Interviewer: The target is the bacterial UV damage repair endonuclease UvdE, or possibly one domain of it: MFFRISSDLVPFASHPVCKFKWWKYFQDYLKEIGIFINQHQFRISMHPDQFVILNSPRSDVLDRSIDELNYHARVLDALQLDKTAKIQIHVGGVYQQKDLAIRRFIKNYEKLPPNIKNRLVIENDDRSYCVHDCIFIHQQTGIPVVFDNLHHFCLHRGETMISAFSRCSSTWDKSDGVIITDYSEQNLSGKRCSHAQSITPRKFKKYLDQVSSYNPDIMLEIKDKEISGIKAVKILHNLLAEI

The starting design is a 63-residue minibinder: NPGRDIRISVEIELYADDDDDDDDLEAFLRQFERNMRSLLEQLDRKLRRLGPEYDRIDRDHRR

Here is the predicted structure of the unmutated complex.
């Protein structure tokens, strides 16, 4: 099974108290959790809740972002998880000059230590960096690209969903594991690119029909959580019976 | 078999901390231990809720 762990696992990640060697203090408990994860063959990812901004022009923001990434990598290392356990971020801001912001991302990514670099993945967003932009960054860095379908619907350069997904899938090699993809639906009564309360079975089945041959790990970004999770797995089961 | 190995998941939300005292090491350690316990409990709960669905898929499509 696949799960995303909230950044809140380590409280106050950027606080001075986080200089305490919590990974040594709790090493036996973290190992116990890691044994449970590996015994059940769970894949884990984390998506930092705070502003992790590798392309920031401000050195204080960049330093805090690297500290935050180091905390996430240390969590996954302390759980004794392999490099298929990923840390998912957005590219960041545009800062009035998108090409310069992309170059900053690439430069700062290349300076990261291997324990962060080997886990870090980027996701297309709904405002600044579409799949096309993320693929360019991959071509320069080797960083894998998570595909977010709702963000692609909100921001793209004319690519179909499956064409964009296929490009993202090609960024993941064997050592990365299978592509991670985020699935959501537009909340019709909410803000643009906001998450729906539940999945629509017909829409989710149509999505699965397009991506199933890639065997992706799918994160549902849906407000009713396990309710849609169970529906989605049942839809998958029915689809497999049709093939 | 295409799609047989698809994994569908939801995010595990950890308990949001009531920010008592940000400089207290004891408070930090207690909150972290609660978060780790919550993580393990939620992993186990999701395994119990979703595991049977995946067991049916594996059983019905094993070849």

Where do they meet?

Designer: The binder's strand pairs with the target's backbone at R4 and S6 on one side and I218 and L220 on the other. Its long helix covers a hydrophobic surface including target L9, W22, F26 and I33, then continues toward target H237. All these structures are predictions, and every effect on binding is computed from them rather than measured.

Interviewer: What happens with F28Y and M36F?

Designer: The mutant is computed to be unfavorable, so the starting design stays. Binder F36 reaches target V10 and W22, which binder F28 used to cover, while the new tyrosine finds no lasting contact. The ring at 36 may displace the one at 28, although neither substitution is tested alone.

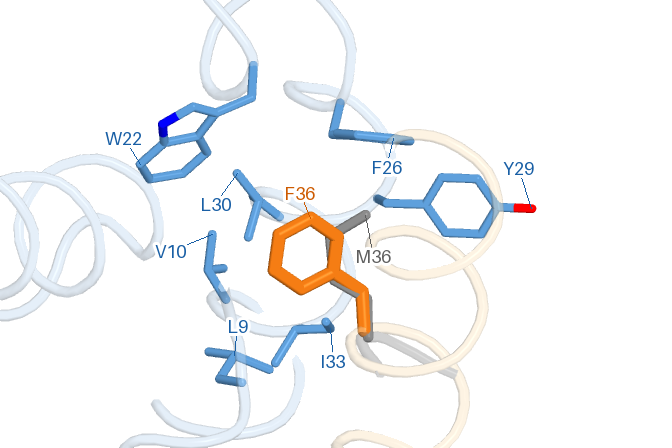
M36F, with the old side chain gray, the new one orange, and target residues including V10, W22 and F26 blue. Throughout, dashed lines are the polar contacts of just the one model drawn; only those that persist from model to model count as bonds in the text.

Interviewer: And S9G with L14Y?

Designer: This pair is computed to be favorable and becomes the best design so far. Glycine gives up serine's contacts with target F2 but keeps the strand pairing, and neighboring binder V10 gains backbone hydrogen bonds to target F2 and R4. Removing the side chain may let the strands close together. In the binder's loop, Y14 adds a hydrogen bond to the backbone of target S6, so either substitution could contribute.

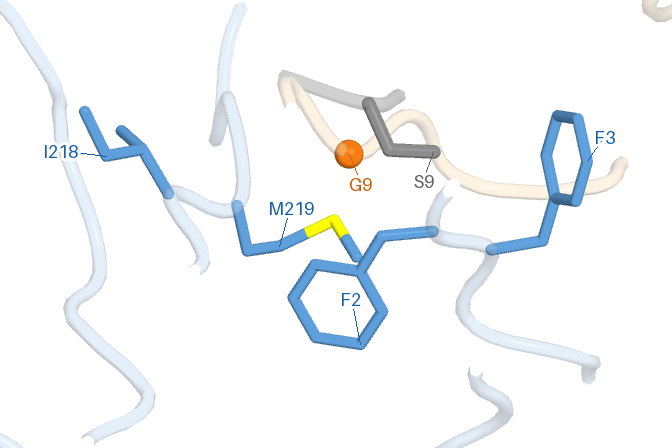
S9G among target F2, F3, I218 and M219.

Interviewer: How about L25Q, R37K and R56A?

Designer: They are computed to be neutral and are not kept. Along the binder's helix, Q25 still meets target F20, K37 leans more on target Y29, and position 56 still only grazes target H237.

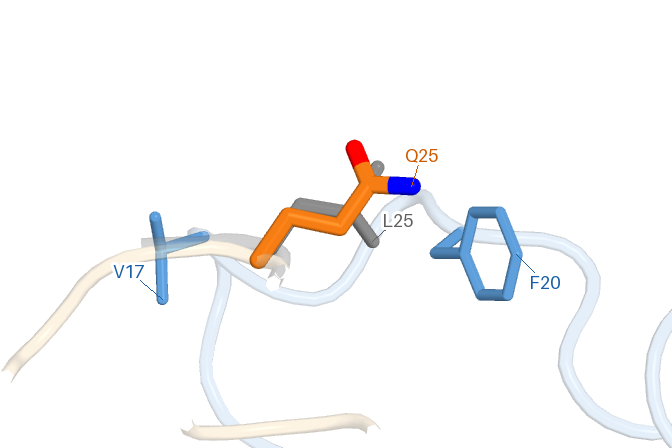
L25Q beside target V17 and F20.

Interviewer: What do G3E, R37W and R49W do?

Designer: Their effect is computed to be unfavorable. Binder position 3 loses its backbone hydrogen bonds to target S212 and N215, perhaps because glutamate cannot bend the loop as glycine does. Binder W49 touches target I230 but forfeits the salt bridge to target E226, and binder W37 makes little contact despite its size.

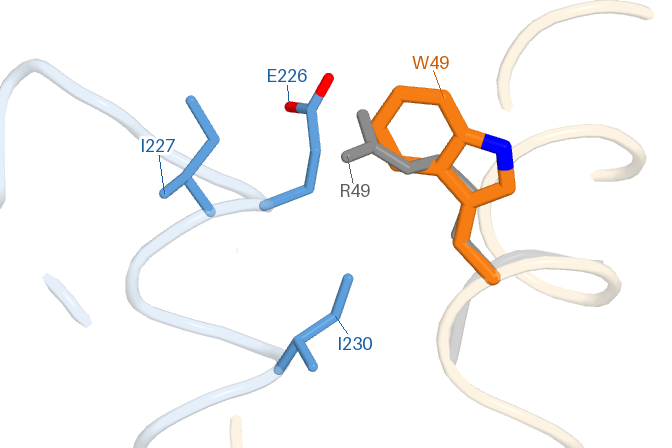
R49W near target E226, I227 and I230.

Interviewer: And I8R together with R49S?

Designer: That is computed to be unfavorable, and the binder shifts position. Its I8 sat in a hydrophobic pocket lined by target F204, I218 and L220. Arginine holds no contact there, plausibly because burying a charge is costly. The serine also gives up the salt bridge to target E226.

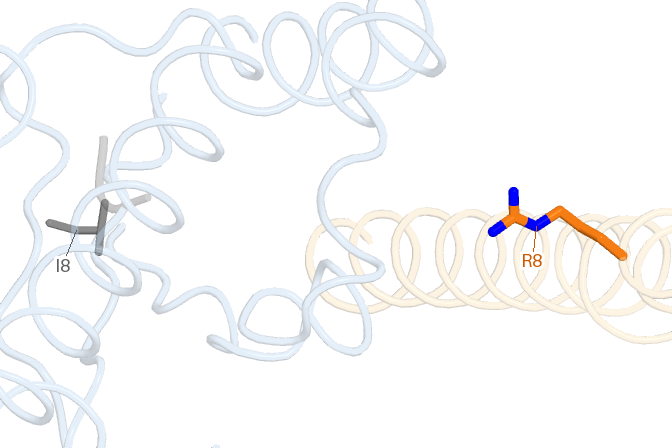
I8R, with the earlier binder overlaid on the new pose and no target residue near enough to draw.

Interviewer: What about I6Q and E13R?

Designer: Together they are computed to be unfavorable. Binder Q6 loses target I218 and places a polar amide beside target L236, while binder R13 brings positive charge close to target K225. Either mismatch could be responsible.

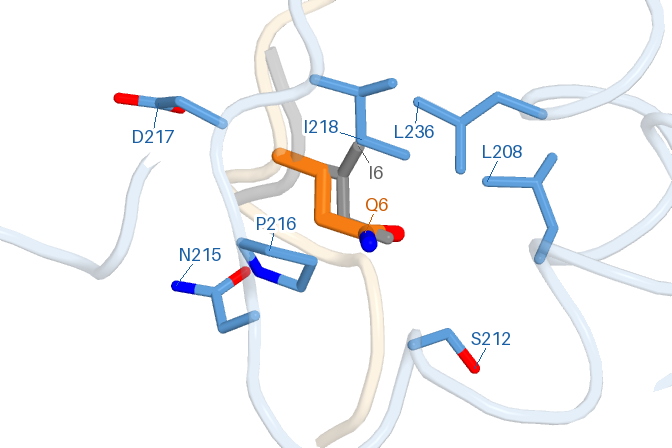
I6Q among target S212, P216, I218 and L236.

Interviewer: How does F32P with Y54L fare?

Designer: The mutant is computed to be unfavorable, with a shifted pose. Binder F32 nestled against target L9, V10, P11, W22 and F26, whereas proline meets only target F20 and may also distort the helix. Binder L54 changes less, keeping target M1 and trading target V233 for I230.

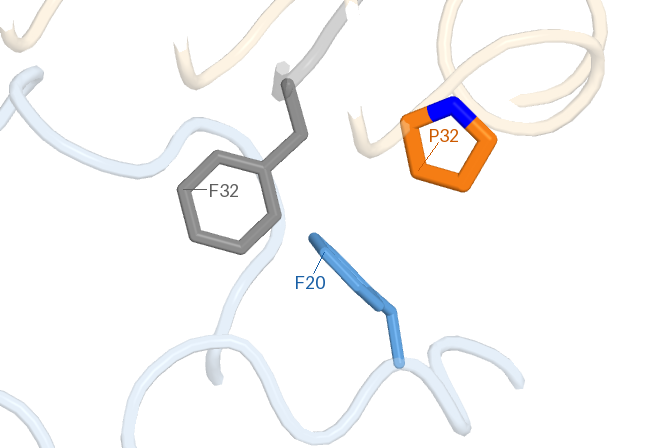
F32P near target F20, with the earlier binder overlaid on the new pose.

Interviewer: What comes of Y14F, A16L and E53I?

Designer: These are computed to be favorable, and all three join the best design so far. Binder F14 loses tyrosine's hydrogen bond but adds a nonpolar contact with target I5, and binder L16 reaches target D8, which alanine did not. On the helix, I53 stays against target V233 and K234 while losing I230. Better nonpolar packing may explain the gain, but no substitution can be credited alone.

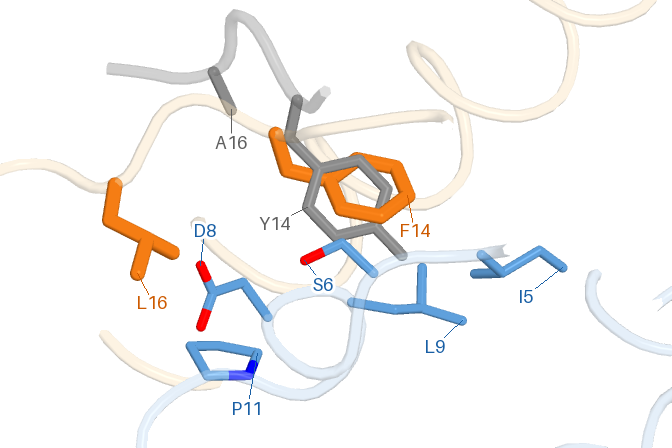
Y14F and A16L beside target I5, S6, D8 and L9.

Interviewer: And D44E with H61F?

Designer: No real change is computed, so neither is kept. Binder E44 touches target F36 as aspartate did. Near the helix's end, F61 adds target H237 to its contacts with L240 and A241, without evident benefit.

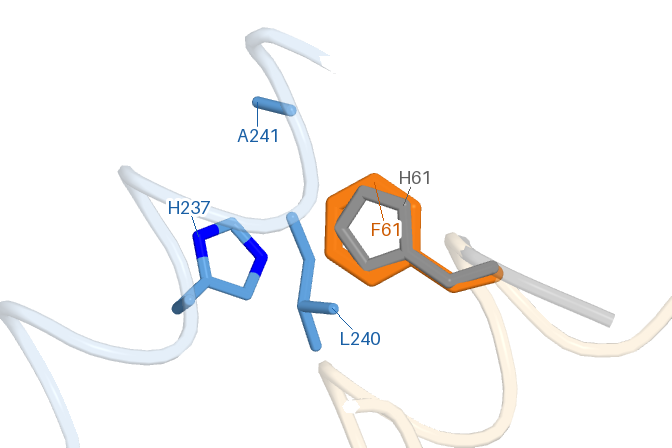
H61F beside target H237, L240 and A241.

Interviewer: What about D22P, M36L and D60E?

Designer: This mutant is computed to be neutral and is set aside. Binder L36 meets the same target residues as methionine, F26, Y29, L30 and I33, as suits a similarly sized hydrophobic side chain. Binder E60 preserves the hydrogen bond to target H237. The proline loses a hydrogen bond to target H15 but gains contact with target F12.

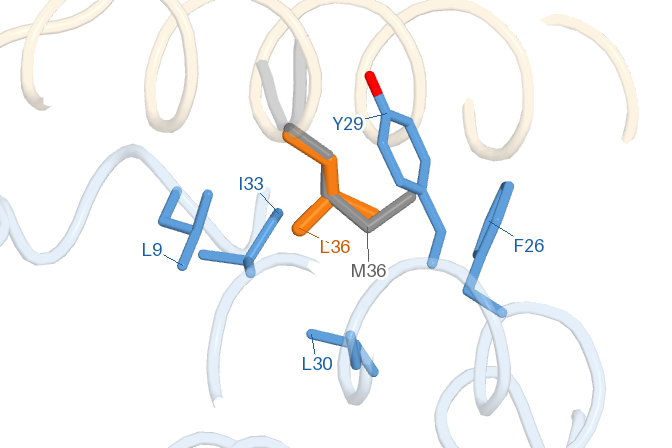
M36L among target F26, Y29, L30 and I33.

Interviewer: How do F28L, L47M and G51F turn out?

Designer: The combination is computed to be unfavorable. Binder L28 lets go of target V10, P11, V17 and W22, touching only F12 and H15. Binder M47 and F51 both gain contact with target M1. The cost could lie in the lost packing or in the added bulk farther along the helix.

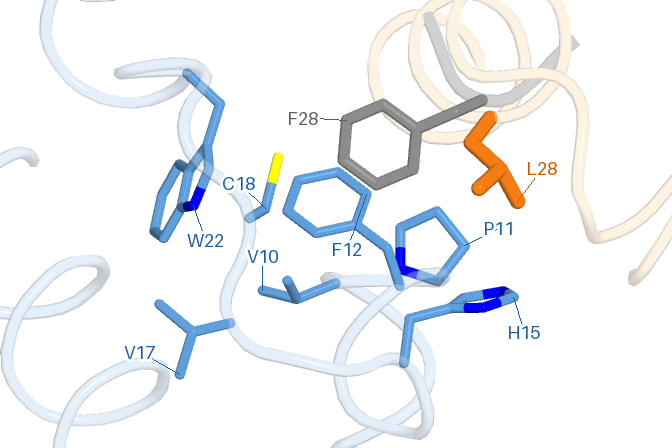
F28L near target V10, F12, H15 and W22.

Interviewer: And M36L paired with K46N?

Designer: It is computed to be about level with the best design so far, which stays. Leucine again reproduces methionine's contacts. Binder N46 still touches target F3 but lacks the salt bridge to target E226, suggesting that this particular bridge is dispensable.

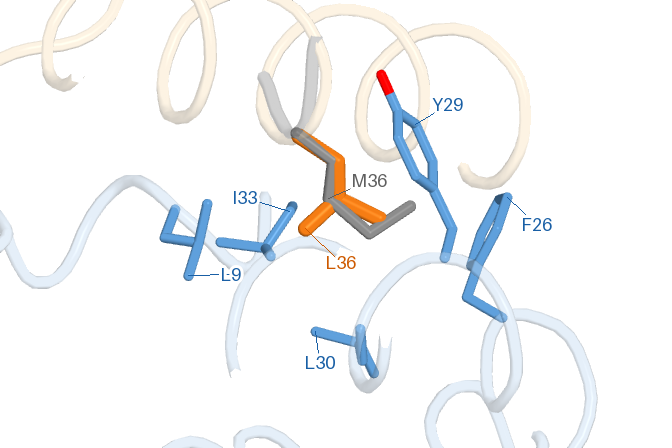
M36L with target L9, F26, Y29, L30 and I33.

Interviewer: What if D22P, D44E and K46N are combined?

Designer: The result is computed to be neutral, and none is carried forward. The three positions keep their contacts with target H15, F36 and F3, respectively. Losing both the hydrogen bond to target H15 and lysine's salt bridge appears tolerable.

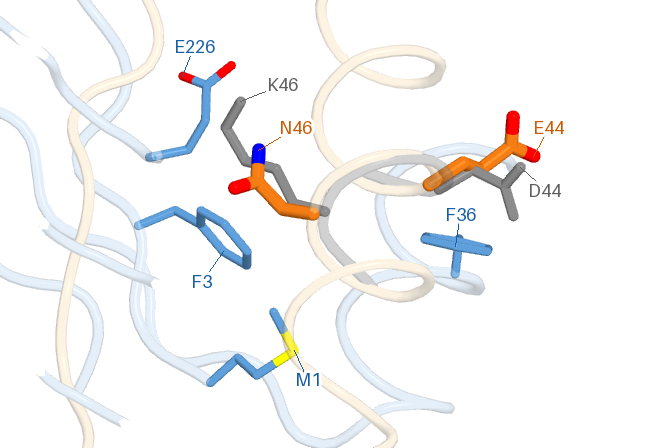
K46N and D44E near target F3, F36 and E226.

Interviewer: How about I6M and L25A?

Designer: They are computed to make little difference and are not adopted. Binder M6 loses target I218, as glutamine did, but remains nonpolar and reaches target L208, so hydrophobic character may matter more here than exact shape. Binder A25 no longer reaches target F20, apparently at little cost.

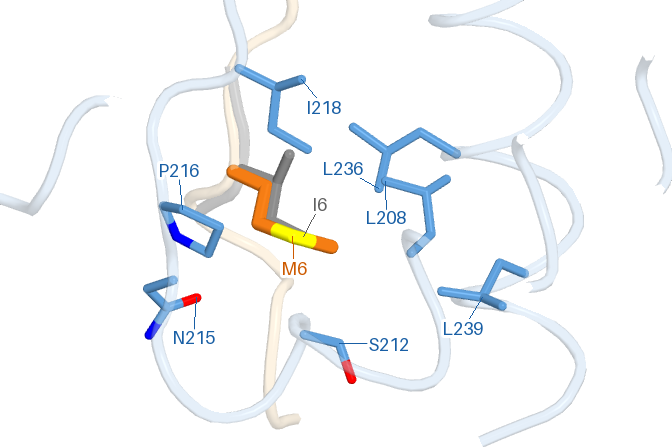
I6M among target L208, P216, I218 and L236.

Interviewer: What happens with D5T, F14Y and F32H?

Designer: This mutant is computed to be strongly unfavorable. Binder H32 gains a hydrogen bond to the backbone of target P11 but loses target L9 and W22, and a polar ring probably suits that patch poorly. Binder T5 loses its hold on target N215, and nearby binder G3 loses its hydrogen bonds too. Binder Y14 trades target I5 for the hydrogen bond to S6; having appeared in a favorable mutant, it seems a less likely main cause.

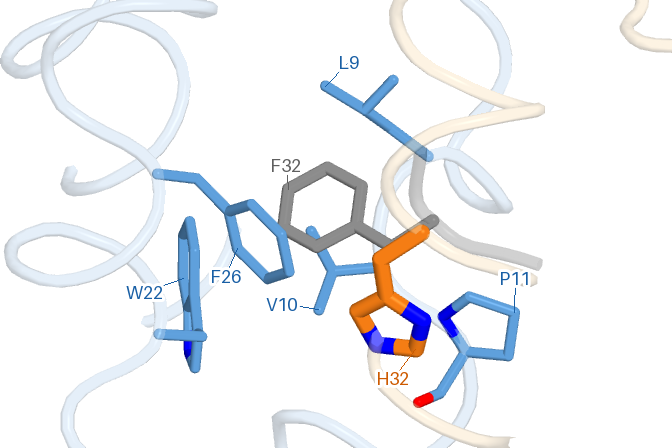
F32H among target L9, V10, P11, W22 and F26.

Interviewer: And F28I with R56Q?

Designer: The pair is computed to be neutral, leaving the best design so far unchanged. Binder Q56 still meets target H237. Binder I28 keeps target F12 and V17 but loses V10, P11 and W22, so a ring seems inessential here. Tyrosine and leucine both lost target V17, but so did a neutral mutant that kept F28, so the contacts do not fully explain the difference.

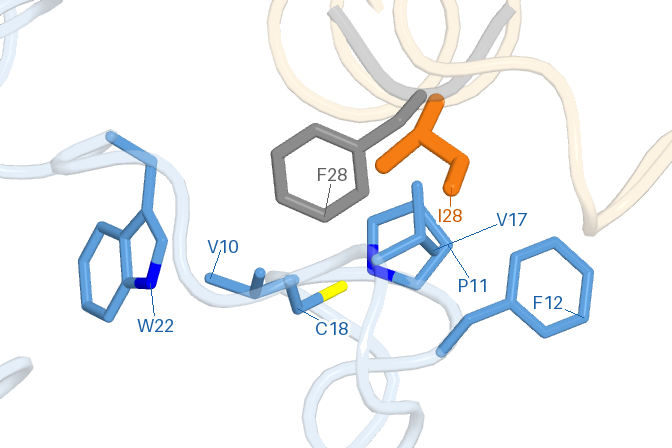
F28I near target P11, F12, V17 and W22.

Interviewer: What do G9Y, L29W and F32I do?

Designer: Their effect is computed to be strongly unfavorable. Binder Y9 touches target F2 and F3, but binder V10 loses the backbone hydrogen bonds that appeared with glycine, supporting the idea that a side chain at 9 obstructs pairing. Binder W29 also loses target Y25 and F26, and binder I32 loses target L9, P11 and W22, so the damage may be shared.

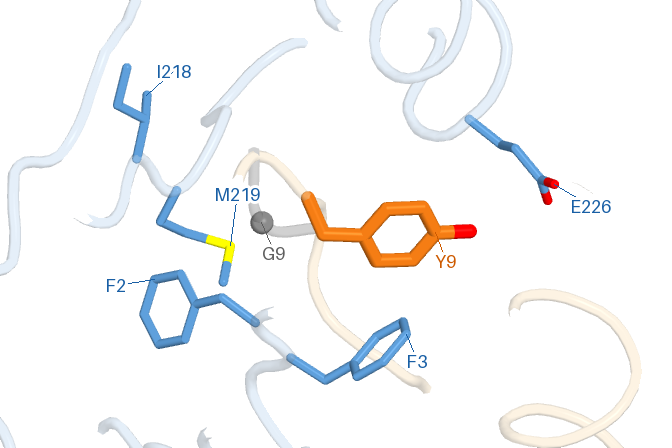
G9Y among target F2, F3, I218, M219 and E226.

Interviewer: Which design is best overall?

Designer: The one carrying S9G, L14F, A16L and E53I, which is computed to be far more favorable than the start and has a confidently predicted interface: NPGRDIRIGVEIEFYLDDDDDDDDLEAFLRQFERNMRSLLEQLDRKLRRLGPIYDRIDRDHRR

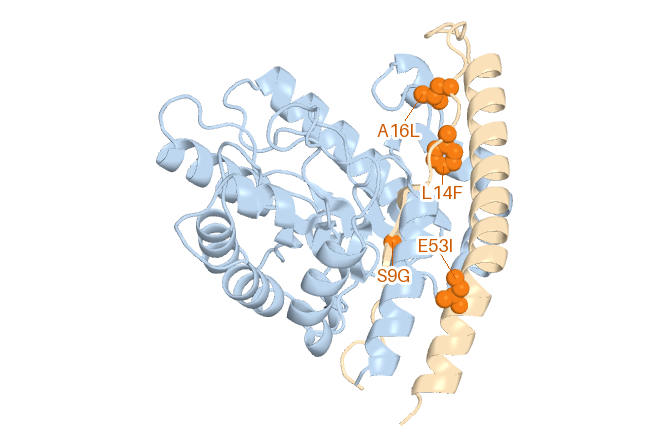
The final complex, with the target pale blue, the binder pale orange, and side chains that differ from the start as orange spheres.

Interviewer: So what does this target want from a binder?

Designer: The predictions favor a strand paired on both edges, with glycine at binder position 9 and hydrophobic side chains at 6 and 8. Ahead of it, they favor keeping G3 and D5, which hold the loop against target S212 and N215. Beyond it, they favor F14 and L16 lying along target residues 5 to 9.

On the binder's helix, they favor phenylalanine at 32 against target W22 and F26, methionine or leucine at 36, and arginine at 49 facing target E226. Leucines 29, 39 and 43 and I53 extend the nonpolar face, while positions 25, 44, 46, 56 and 61 tolerate change.

They argue against charge at binder position 8, bulk at 9, a positive residue beside target K225, and proline or a smaller or polar side chain at 32. Because the substitutions came in groups, each of these preferences remains an inference.